The target was the flagellar protein FliT from Methylococcales.

Target sequence: MTNKITDLQQLIALSRQMLEKAESESWDELFVLEEQRRALIGLFFSEPVQQQYAEDVSVGIQSIMTIDRKLMELGLRKKLELEQTLHQIDQGKKAVKAYTD

Starting antibody Fv, with each chain numbered sequentially: VH: EVQLQESGPSLVKPSQTLSLTCSVTGDSLGLFILSWIRKFPGNKLEYMGYIFSDGYTKYHPSLKSRISITRDTSKNQHYLQLSSVTTEDTATYYCANFDYDYWGEGTLVTVSA VL: DIVLTQSPATLSVTPGDSVSLSCRASQSIGTSLHWYQQKSHESPRLLIKYANERLSGIPSRFSGSGSGTDFTLSINSVETEDFGMYFCQQVYKTPETFGGGTKLEIK

The two are predicted to dock like this:
């Protein structure tokens, strides 16, 4: 069961690294980290947590959930920025087309 | 249940290093992510920095040259050091979790000659 | 750094009044805003997280609203235990900055 504790520590470290990449807008690196974390999450929850560790595991899971909430907010902001940029490009394309017609 | 308690000297002289400890209960695995916050006279709150369970730290840019946050995983203790203090560092110092739903009681540190 | 501006600085009210406290962010922070109450000689108490998510144990007379840059904490029918300081905090980006606070005091 030391593997469960080690896995949880790795999950928190991966989640922290994901948050760092999202804050620096390193989205390709974030995707790679997300894949690694998803695999470890699958392994972690494939076996039950022993009762003696339940409270401590809950602390770790809550930290991961908070990081995920922050990741979702940063991702939504980036999506909105891209939508605004695409709108500006589309308006510029329409303006150029009007000149060439 | 998670509980946080700050401790350390209540009086520090200018130019010295302020050193505080946050003791955490309810996290025997050392998974807690801890933040330090201070409240100045006049009710101004300032985030100072945090430390992740893997030892990664992030500091307020204005404090980066003077601050160190460390931890001892075997004791469930976290440490704040702030070097070269001035009277402007007089504040109540708190530790809190990453979610900010658990706070210590705070400890007032006065910086005076 | 993201600046949070709270207004008004002081609210003087009679118990039973309903009030609204404003927090305005210098840039969009989505819904990543927390509200705290702090009474004299106590630690901050988280009331509302993520703009409108009231924590368990917080009376239903407290509610939060807003997104983007403009946020409001509402207190319906202020009770005597509600007097004290109220702070907002953005949790969108580090450093997680706080507003300057609103003092809710008895008229």

All structures and outcomes described here came from computational prediction, and none was confirmed by experiment.

## Candidate 1: heavy-chain 56, light-chain 29 and 92

The first candidate combined heavy-chain Y56R with light-chain I29Y+Y92R. In the starting design, which served as the initial reference, heavy-chain Y56 lay against target R16 and E20. Light-chain I29 grazed target E73, while light-chain Y92 rested on target E73, L74 and R77 and hydrogen-bonded to R77.

The modelled interaction became much weaker, and no reliable pose emerged. Both new arginines replaced residues that faced target arginines, so repulsion was plausible, although no single substitution could be blamed.

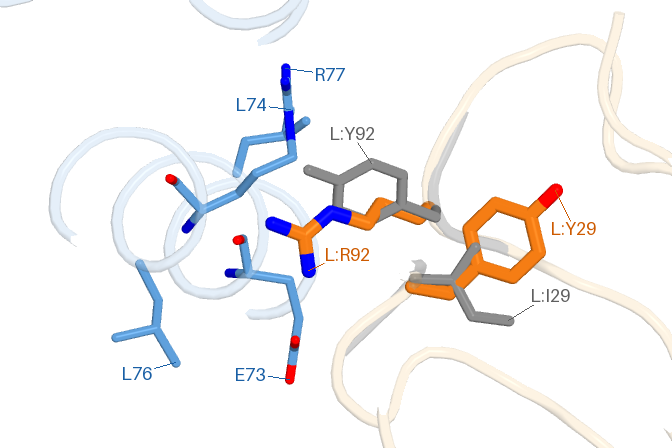
Light-chain I29Y+Y92R overlaid on the earlier pose near target E73, L74 and R77, with old side chains gray, new ones orange and target residues blue. Throughout, dashed lines are the polar contacts of just the one model drawn; some don't hold up in repeat predictions, and the text doesn't count them.

## Candidate 2: heavy-chain 31

Heavy-chain L31N replaced a CDR-H1 leucine that packed against target L8, I12, D56 and G60. By the model, this candidate was far less likely to bind, and it could not be placed with confidence. The largely nonpolar patch probably offered an amide little compensation for leaving water.

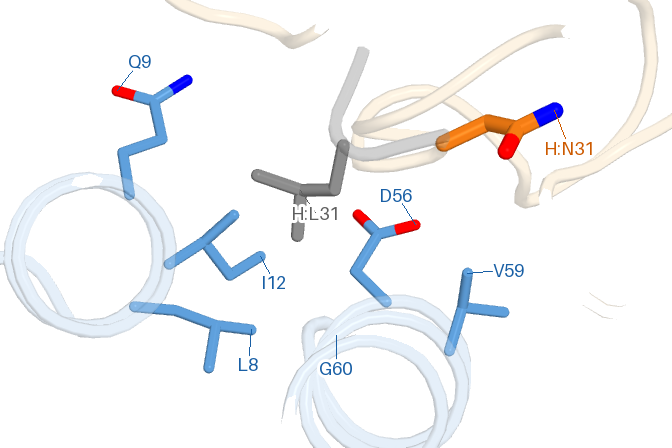
Heavy-chain L31N with target L8, I12, D56 and G60.

## Candidate 3: light-chain 92

Light-chain Y92M removed the CDR-L3 tyrosine that covered target E73, L74 and R77 and hydrogen-bonded to the last of these. The result was a predicted gain, and the candidate became the reference.

The methionine only brushed target L74, so the contacts did not explain the improvement. A flexible, nonpolar side chain may have been easier to accommodate, and the tyrosine's hydrogen bond appeared dispensable.

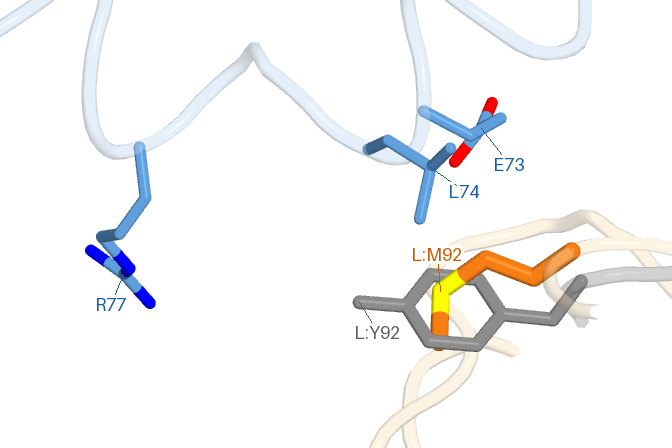
Light-chain Y92M with target E73, L74 and R77.

## Candidate 4: heavy-chain 56

Heavy-chain Y56S shortened a CDR-H2 residue that, in the new reference, packed against target R16 and E20 and hydrogen-bonded to E20. The candidate was a much poorer predicted binder, with no dependable pose.

Serine retained a hydroxyl but probably could not reach the glutamate, and it had no ring to lay against the arginine. Together with the earlier arginine variant, this suggested that the site favored tyrosine's shape and chemistry.

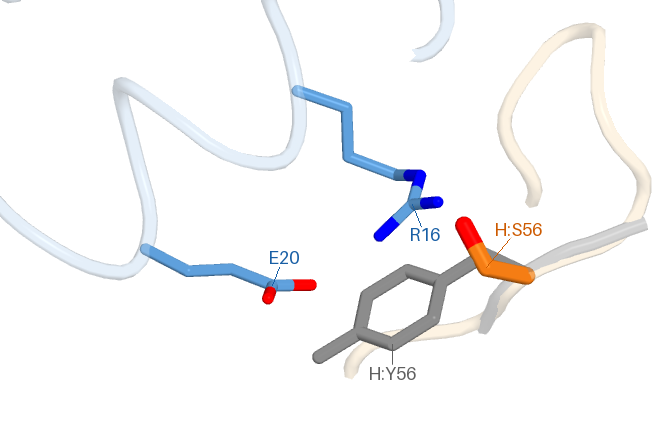
Heavy-chain Y56S overlaid on the earlier pose beside target R16 and E20.

## Candidate 5: heavy-chain 31 and 52, light-chain 50

Heavy-chain L31F+F52L was paired with light-chain Y50R. In the reference, heavy-chain L31 contacted target L8 and Q9, heavy-chain F52 contacted target R16 and I67, and light-chain Y50 lay against target R69.

A large predicted loss followed, leaving the binder's placement uncertain. Phenylalanine may have crowded the leucine site, while the other substitutions each took a ring away from a target arginine, one replacing it with a like charge. These effects could not be separated.

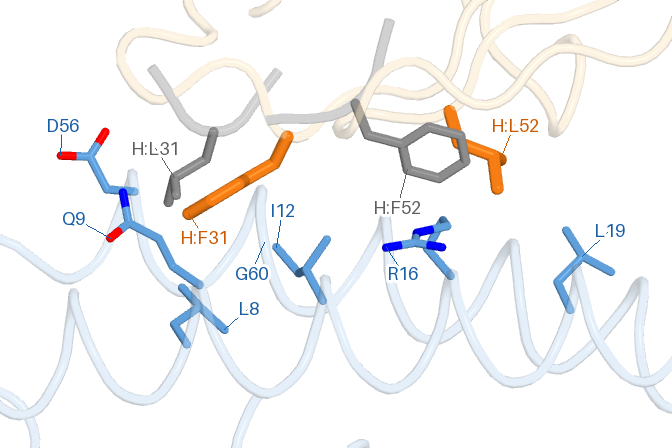
Heavy-chain L31F+F52L with target L8, Q9, I12 and R16.

## Candidate 6: heavy-chain 30, light-chain 32 and 50

This candidate carried heavy-chain G30L and light-chain S32A+Y50F. Heavy-chain G30 had no consistent target contact, light-chain S32 just reached target E73, and light-chain Y50 packed against target R69. The set was predicted to boost binding, and all three substitutions entered the reference.

Heavy-chain L30 now lay against target I5 and D56, with a backbone hydrogen bond to D56. Light-chain A32 packed against target E73, and light-chain F50 stayed on target R69. Elsewhere, heavy-chain F98 gained contact with target S63, and light-chain M92 and K93 with target E73 and E23, respectively. Heavy-chain I33 and D54 lost their respective packing against target S63 and A13. Added nonpolar burial was a plausible explanation, but the credit belonged to the set.

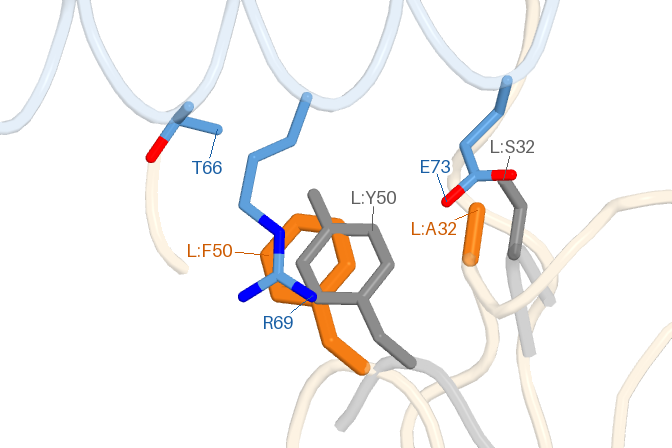
Light-chain S32A+Y50F with target T66, R69 and E73.

## Candidate 7: heavy-chain 34

Heavy-chain L34A trimmed a CDR-H1 residue that had no persistent contact with the target. The modelled interaction grew stronger, and the alanine was carried forward into the reference.

A34 made no regular target contact either, but heavy-chain S28 acquired a hydrogen bond to target E55. The effect was presumably indirect, perhaps because a smaller side chain allowed the loop to settle differently.

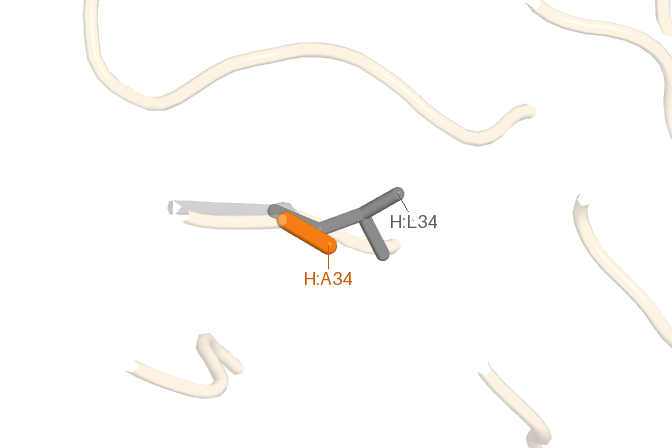
Heavy-chain L34A, with no target residue close enough to be drawn.

## Candidate 8: light-chain 91

Light-chain V91G removed the side chain of a residue whose backbone hydrogen-bonded to target K70. This was predicted to diminish binding sharply.

The hydrogen bond survived, but the pose shifted. Heavy-chain S28 lost its contacts with target E55 and D56, while heavy-chain D27 moved against target V59, and heavy-chain L31 gained packing on target D56 and a backbone hydrogen bond to target S63. Valine may have braced CDR-L3 and thereby helped orient the whole Fv.

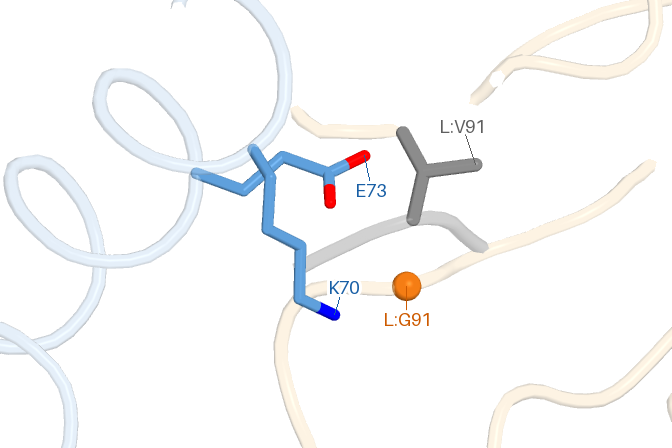
Light-chain V91G near target K70 and E73, with the old binder overlaid on the new pose.

## Candidate 9: light-chain 31, 50 and 93

Light-chain T31S+F50Y+K93G altered all three light-chain loops. T31 hydrogen-bonded to target E73 through both backbone and side chain, and F50 rested on target R69. K93 packed against target E23 and L74, close to the like charge of target R77. The model rated the candidate less likely to bind, so the reference was retained.

Light-chain S31 and Y50 preserved their predecessors' contacts, whereas G93 kept none consistently. Light-chain M92 lost its packing on target L74, and heavy-chain S53 and D54 lost contacts with target Q9, although heavy-chain S28 gained one with target V59. Removing the lysine may have loosened CDR-L3, but this substitution was not tested alone.

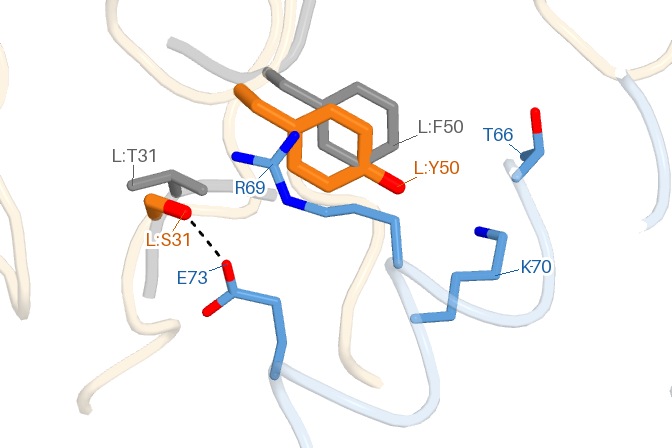
Light-chain T31S+F50Y with target T66, R69, K70 and E73.

## Candidate 10: heavy-chain 33

Heavy-chain I33N introduced an amide where isoleucine had lightly touched target I12 and S63. The predicted loss was large.

The asparagine still grazed target S63. Heavy-chain F52, D54 and F98 gained packing against target I67, A13 and K70, respectively, but heavy-chain S28 lost its hold on target E55 and D56. The isoleucine's slight direct contacts hardly accounted for the outcome, which suggested a role in supporting the surrounding loops.

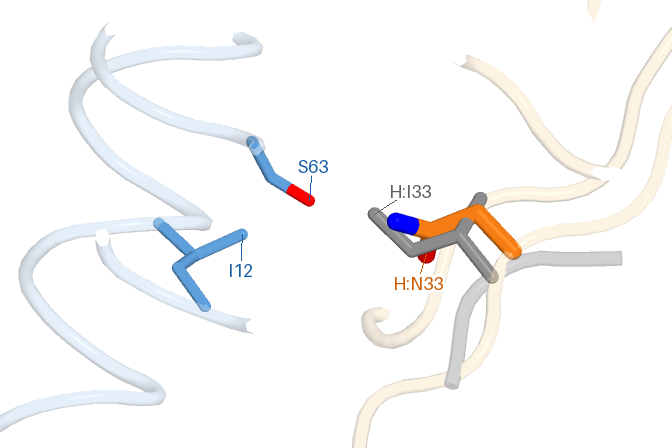
Heavy-chain I33N with target I12 and S63.

## Candidate 11: heavy-chain 30, light-chain 32 and 91

Heavy-chain L30E was combined with light-chain A32N+V91Y. Heavy-chain L30 packed against target I5 and D56, bonding to D56 through its backbone. Light-chain A32 now only skimmed target E73, and the backbone of light-chain V91 bonded to target K70.

This was a far poorer predicted binder, for which no convincing pose was found. Glutamate would have placed a negative charge beside target D56, and the larger light-chain residues may have caused crowding. Any of the three could have contributed.

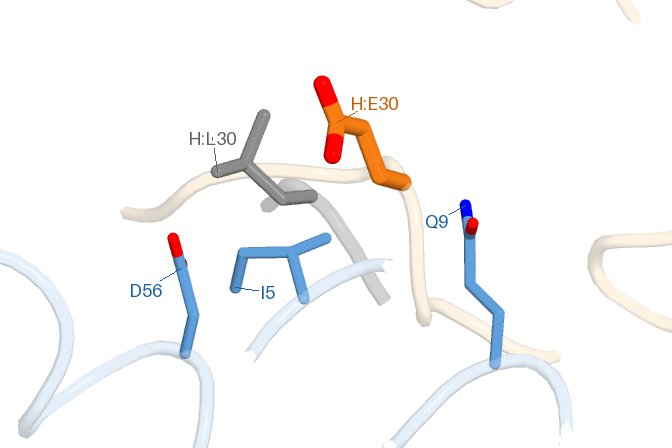
Heavy-chain L30E with target I5, Q9 and D56.

## Candidate 12: heavy-chain 30

Heavy-chain L30M exchanged the same leucine, which lay against target I5 and D56, for methionine. Predicted binding was essentially unchanged, and the reference kept its leucine.

Methionine reproduced both the packing and the backbone hydrogen bond to target D56. The site apparently accepted a nonpolar side chain of about this size, whether branched or not.

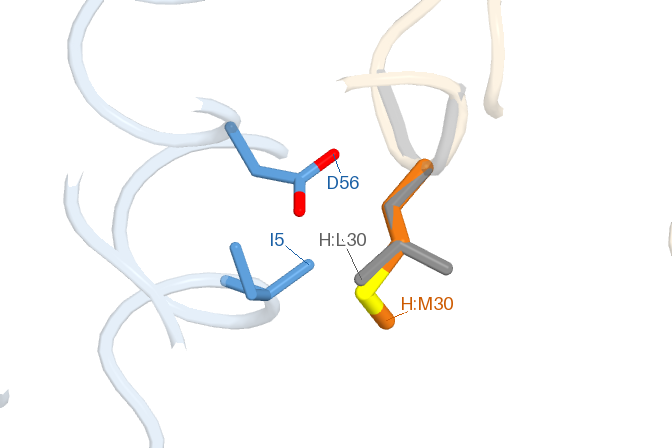
Heavy-chain L30M with target I5 and D56.

## Candidate 13: heavy-chain 28 and 53, light-chain 96

Heavy-chain S28G+S53D was joined by light-chain E96Q. Heavy-chain S28 contacted target E55 and D56, hydrogen-bonding to E55, while heavy-chain S53 bonded to target Q9 through backbone and side chain. Light-chain E96 formed a salt bridge with target K70.

The modelled interaction weakened greatly, and the pose became uncertain. The substitutions removed two hydroxyls and neutralized the lysine's partner, so several polar anchors were probably disturbed together, with their individual importance unresolved.

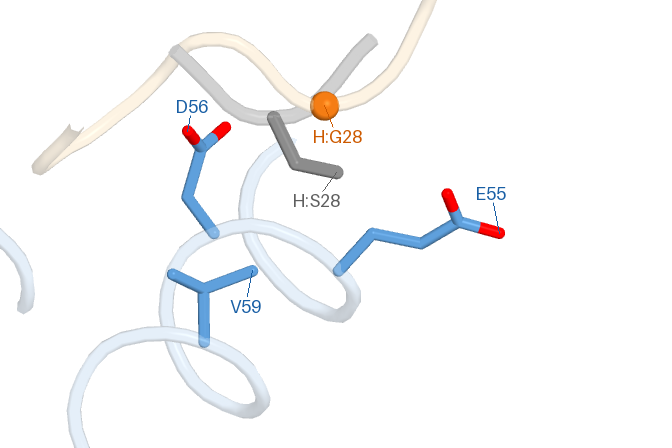
Heavy-chain S28G overlaid on the earlier pose near target E55, D56 and V59.

## Candidate 14: heavy-chain 28 and 99, light-chain 50

The next candidate contained heavy-chain S28Y+D99T and light-chain F50W. Heavy-chain S28 sat against target E55 and D56 with its hydrogen bond to E55, heavy-chain D99 hydrogen-bonded to target T66, and light-chain F50 covered target R69.

According to the model, binding was much less likely, and no pose could be trusted. The bulkier rings may not have fitted, and threonine may have failed to replace the aspartate's hydrogen bond. The combination did not distinguish these possibilities.

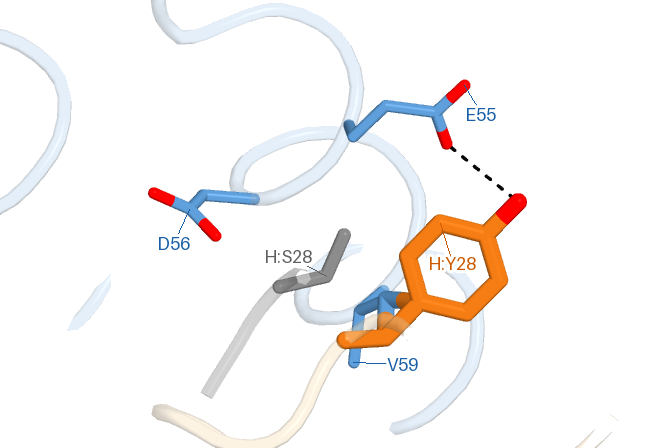
Heavy-chain S28Y with target E55, D56 and V59.

## Candidate 15: heavy-chain 27

Heavy-chain D27K reversed the charge of a residue lying near the similarly charged target E55. It brought no appreciable predicted gain or loss, and the reference stood.

The lysine made only glancing contact with target E55 and formed no salt bridge. Water probably screened charges at this edge of the interface, making their sign unimportant.

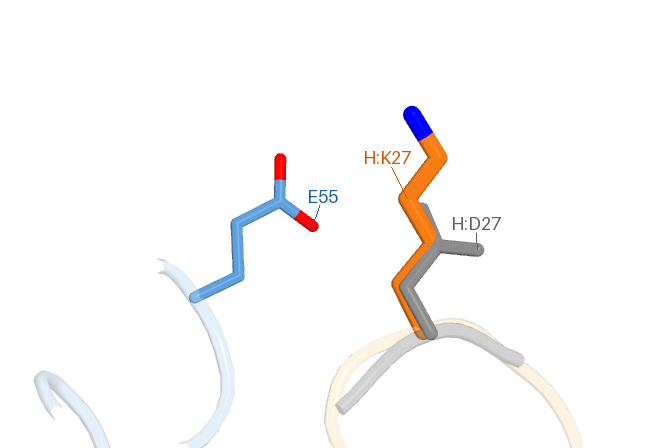
Heavy-chain D27K with target E55.

## Candidate 16: heavy-chain 98, light-chain 28 and 94

Heavy-chain F98S accompanied light-chain S28R+T94A. Heavy-chain F98 packed against target S63, T66 and I67, light-chain S28 brushed target R77, and the backbone of light-chain T94 hydrogen-bonded to target E23.

Together, the substitutions were predicted to diminish binding severely, and the complex had no well-defined pose. Losing the CDR-H3 ring could have left a cavity, and the new arginine could have repelled target R77, but neither effect was isolated.

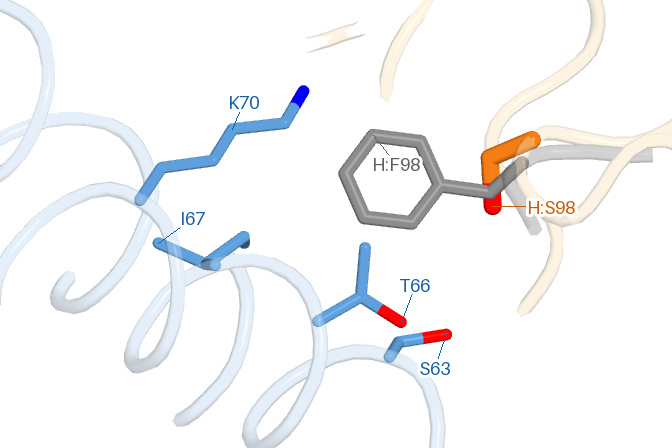
Heavy-chain F98S with target S63, T66, I67 and K70.

## The resulting design and the target's preferences

Candidate 7 was the best design overall, carrying heavy-chain G30L+L34A and light-chain S32A+Y50F+Y92M. It was a far better predicted binder than the starting design, and its interface was modelled with confidence.

Final sequence: VH: EVQLQESGPSLVKPSQTLSLTCSVTGDSLLLFIASWIRKFPGNKLEYMGYIFSDGYTKYHPSLKSRISITRDTSKNQHYLQLSSVTTEDTATYYCANFDYDYWGEGTLVTVSA VL: DIVLTQSPATLSVTPGDSVSLSCRASQSIGTALHWYQQKSHESPRLLIKFANERLSGIPSRFSGSGSGTDFTLSINSVETEDFGMYFCQQVMKTPETFGGGTKLEIK

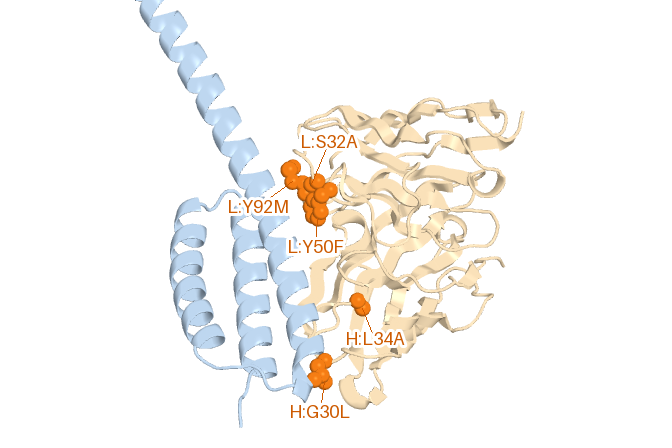
The whole final complex, with the target pale blue, the binder pale orange and side chains that differ from the start as orange spheres.

On this helical surface, the predictions favored nonpolar side chains over target I5, L8 and I12, with leucine at heavy-chain 31 and leucine or methionine at heavy-chain 30. They also favored tyrosine at heavy-chain 56, against target R16 and E20, and methionine over tyrosine at light-chain 92, beside target E73 and L74. Behind these contacts, heavy-chain I33 and A34 and light-chain V91 appeared to matter through their support of the loops.

Other features were retained in the best model without being tested individually. Phenylalanines at heavy-chain 52, heavy-chain 98 and light-chain 50 covered target R16, I67 and R69, respectively. Heavy-chain S28, S53 and D99 hydrogen-bonded to target E55, Q9 and T66, and light-chain T31 to target E73. Salt bridges joined heavy-chain D54 and K58 to target R16 and E23, and light-chain E53 and E96 to target R69 and K70.

The predictions argued most clearly against asparagine at heavy-chain 31 or 33, serine at heavy-chain 56 and glycine at light-chain 91. More tentatively, they disfavored new like charges facing target R16, D56, R69 or R77, and bulkier rings at closely fitted sites, since these appeared only in combinations.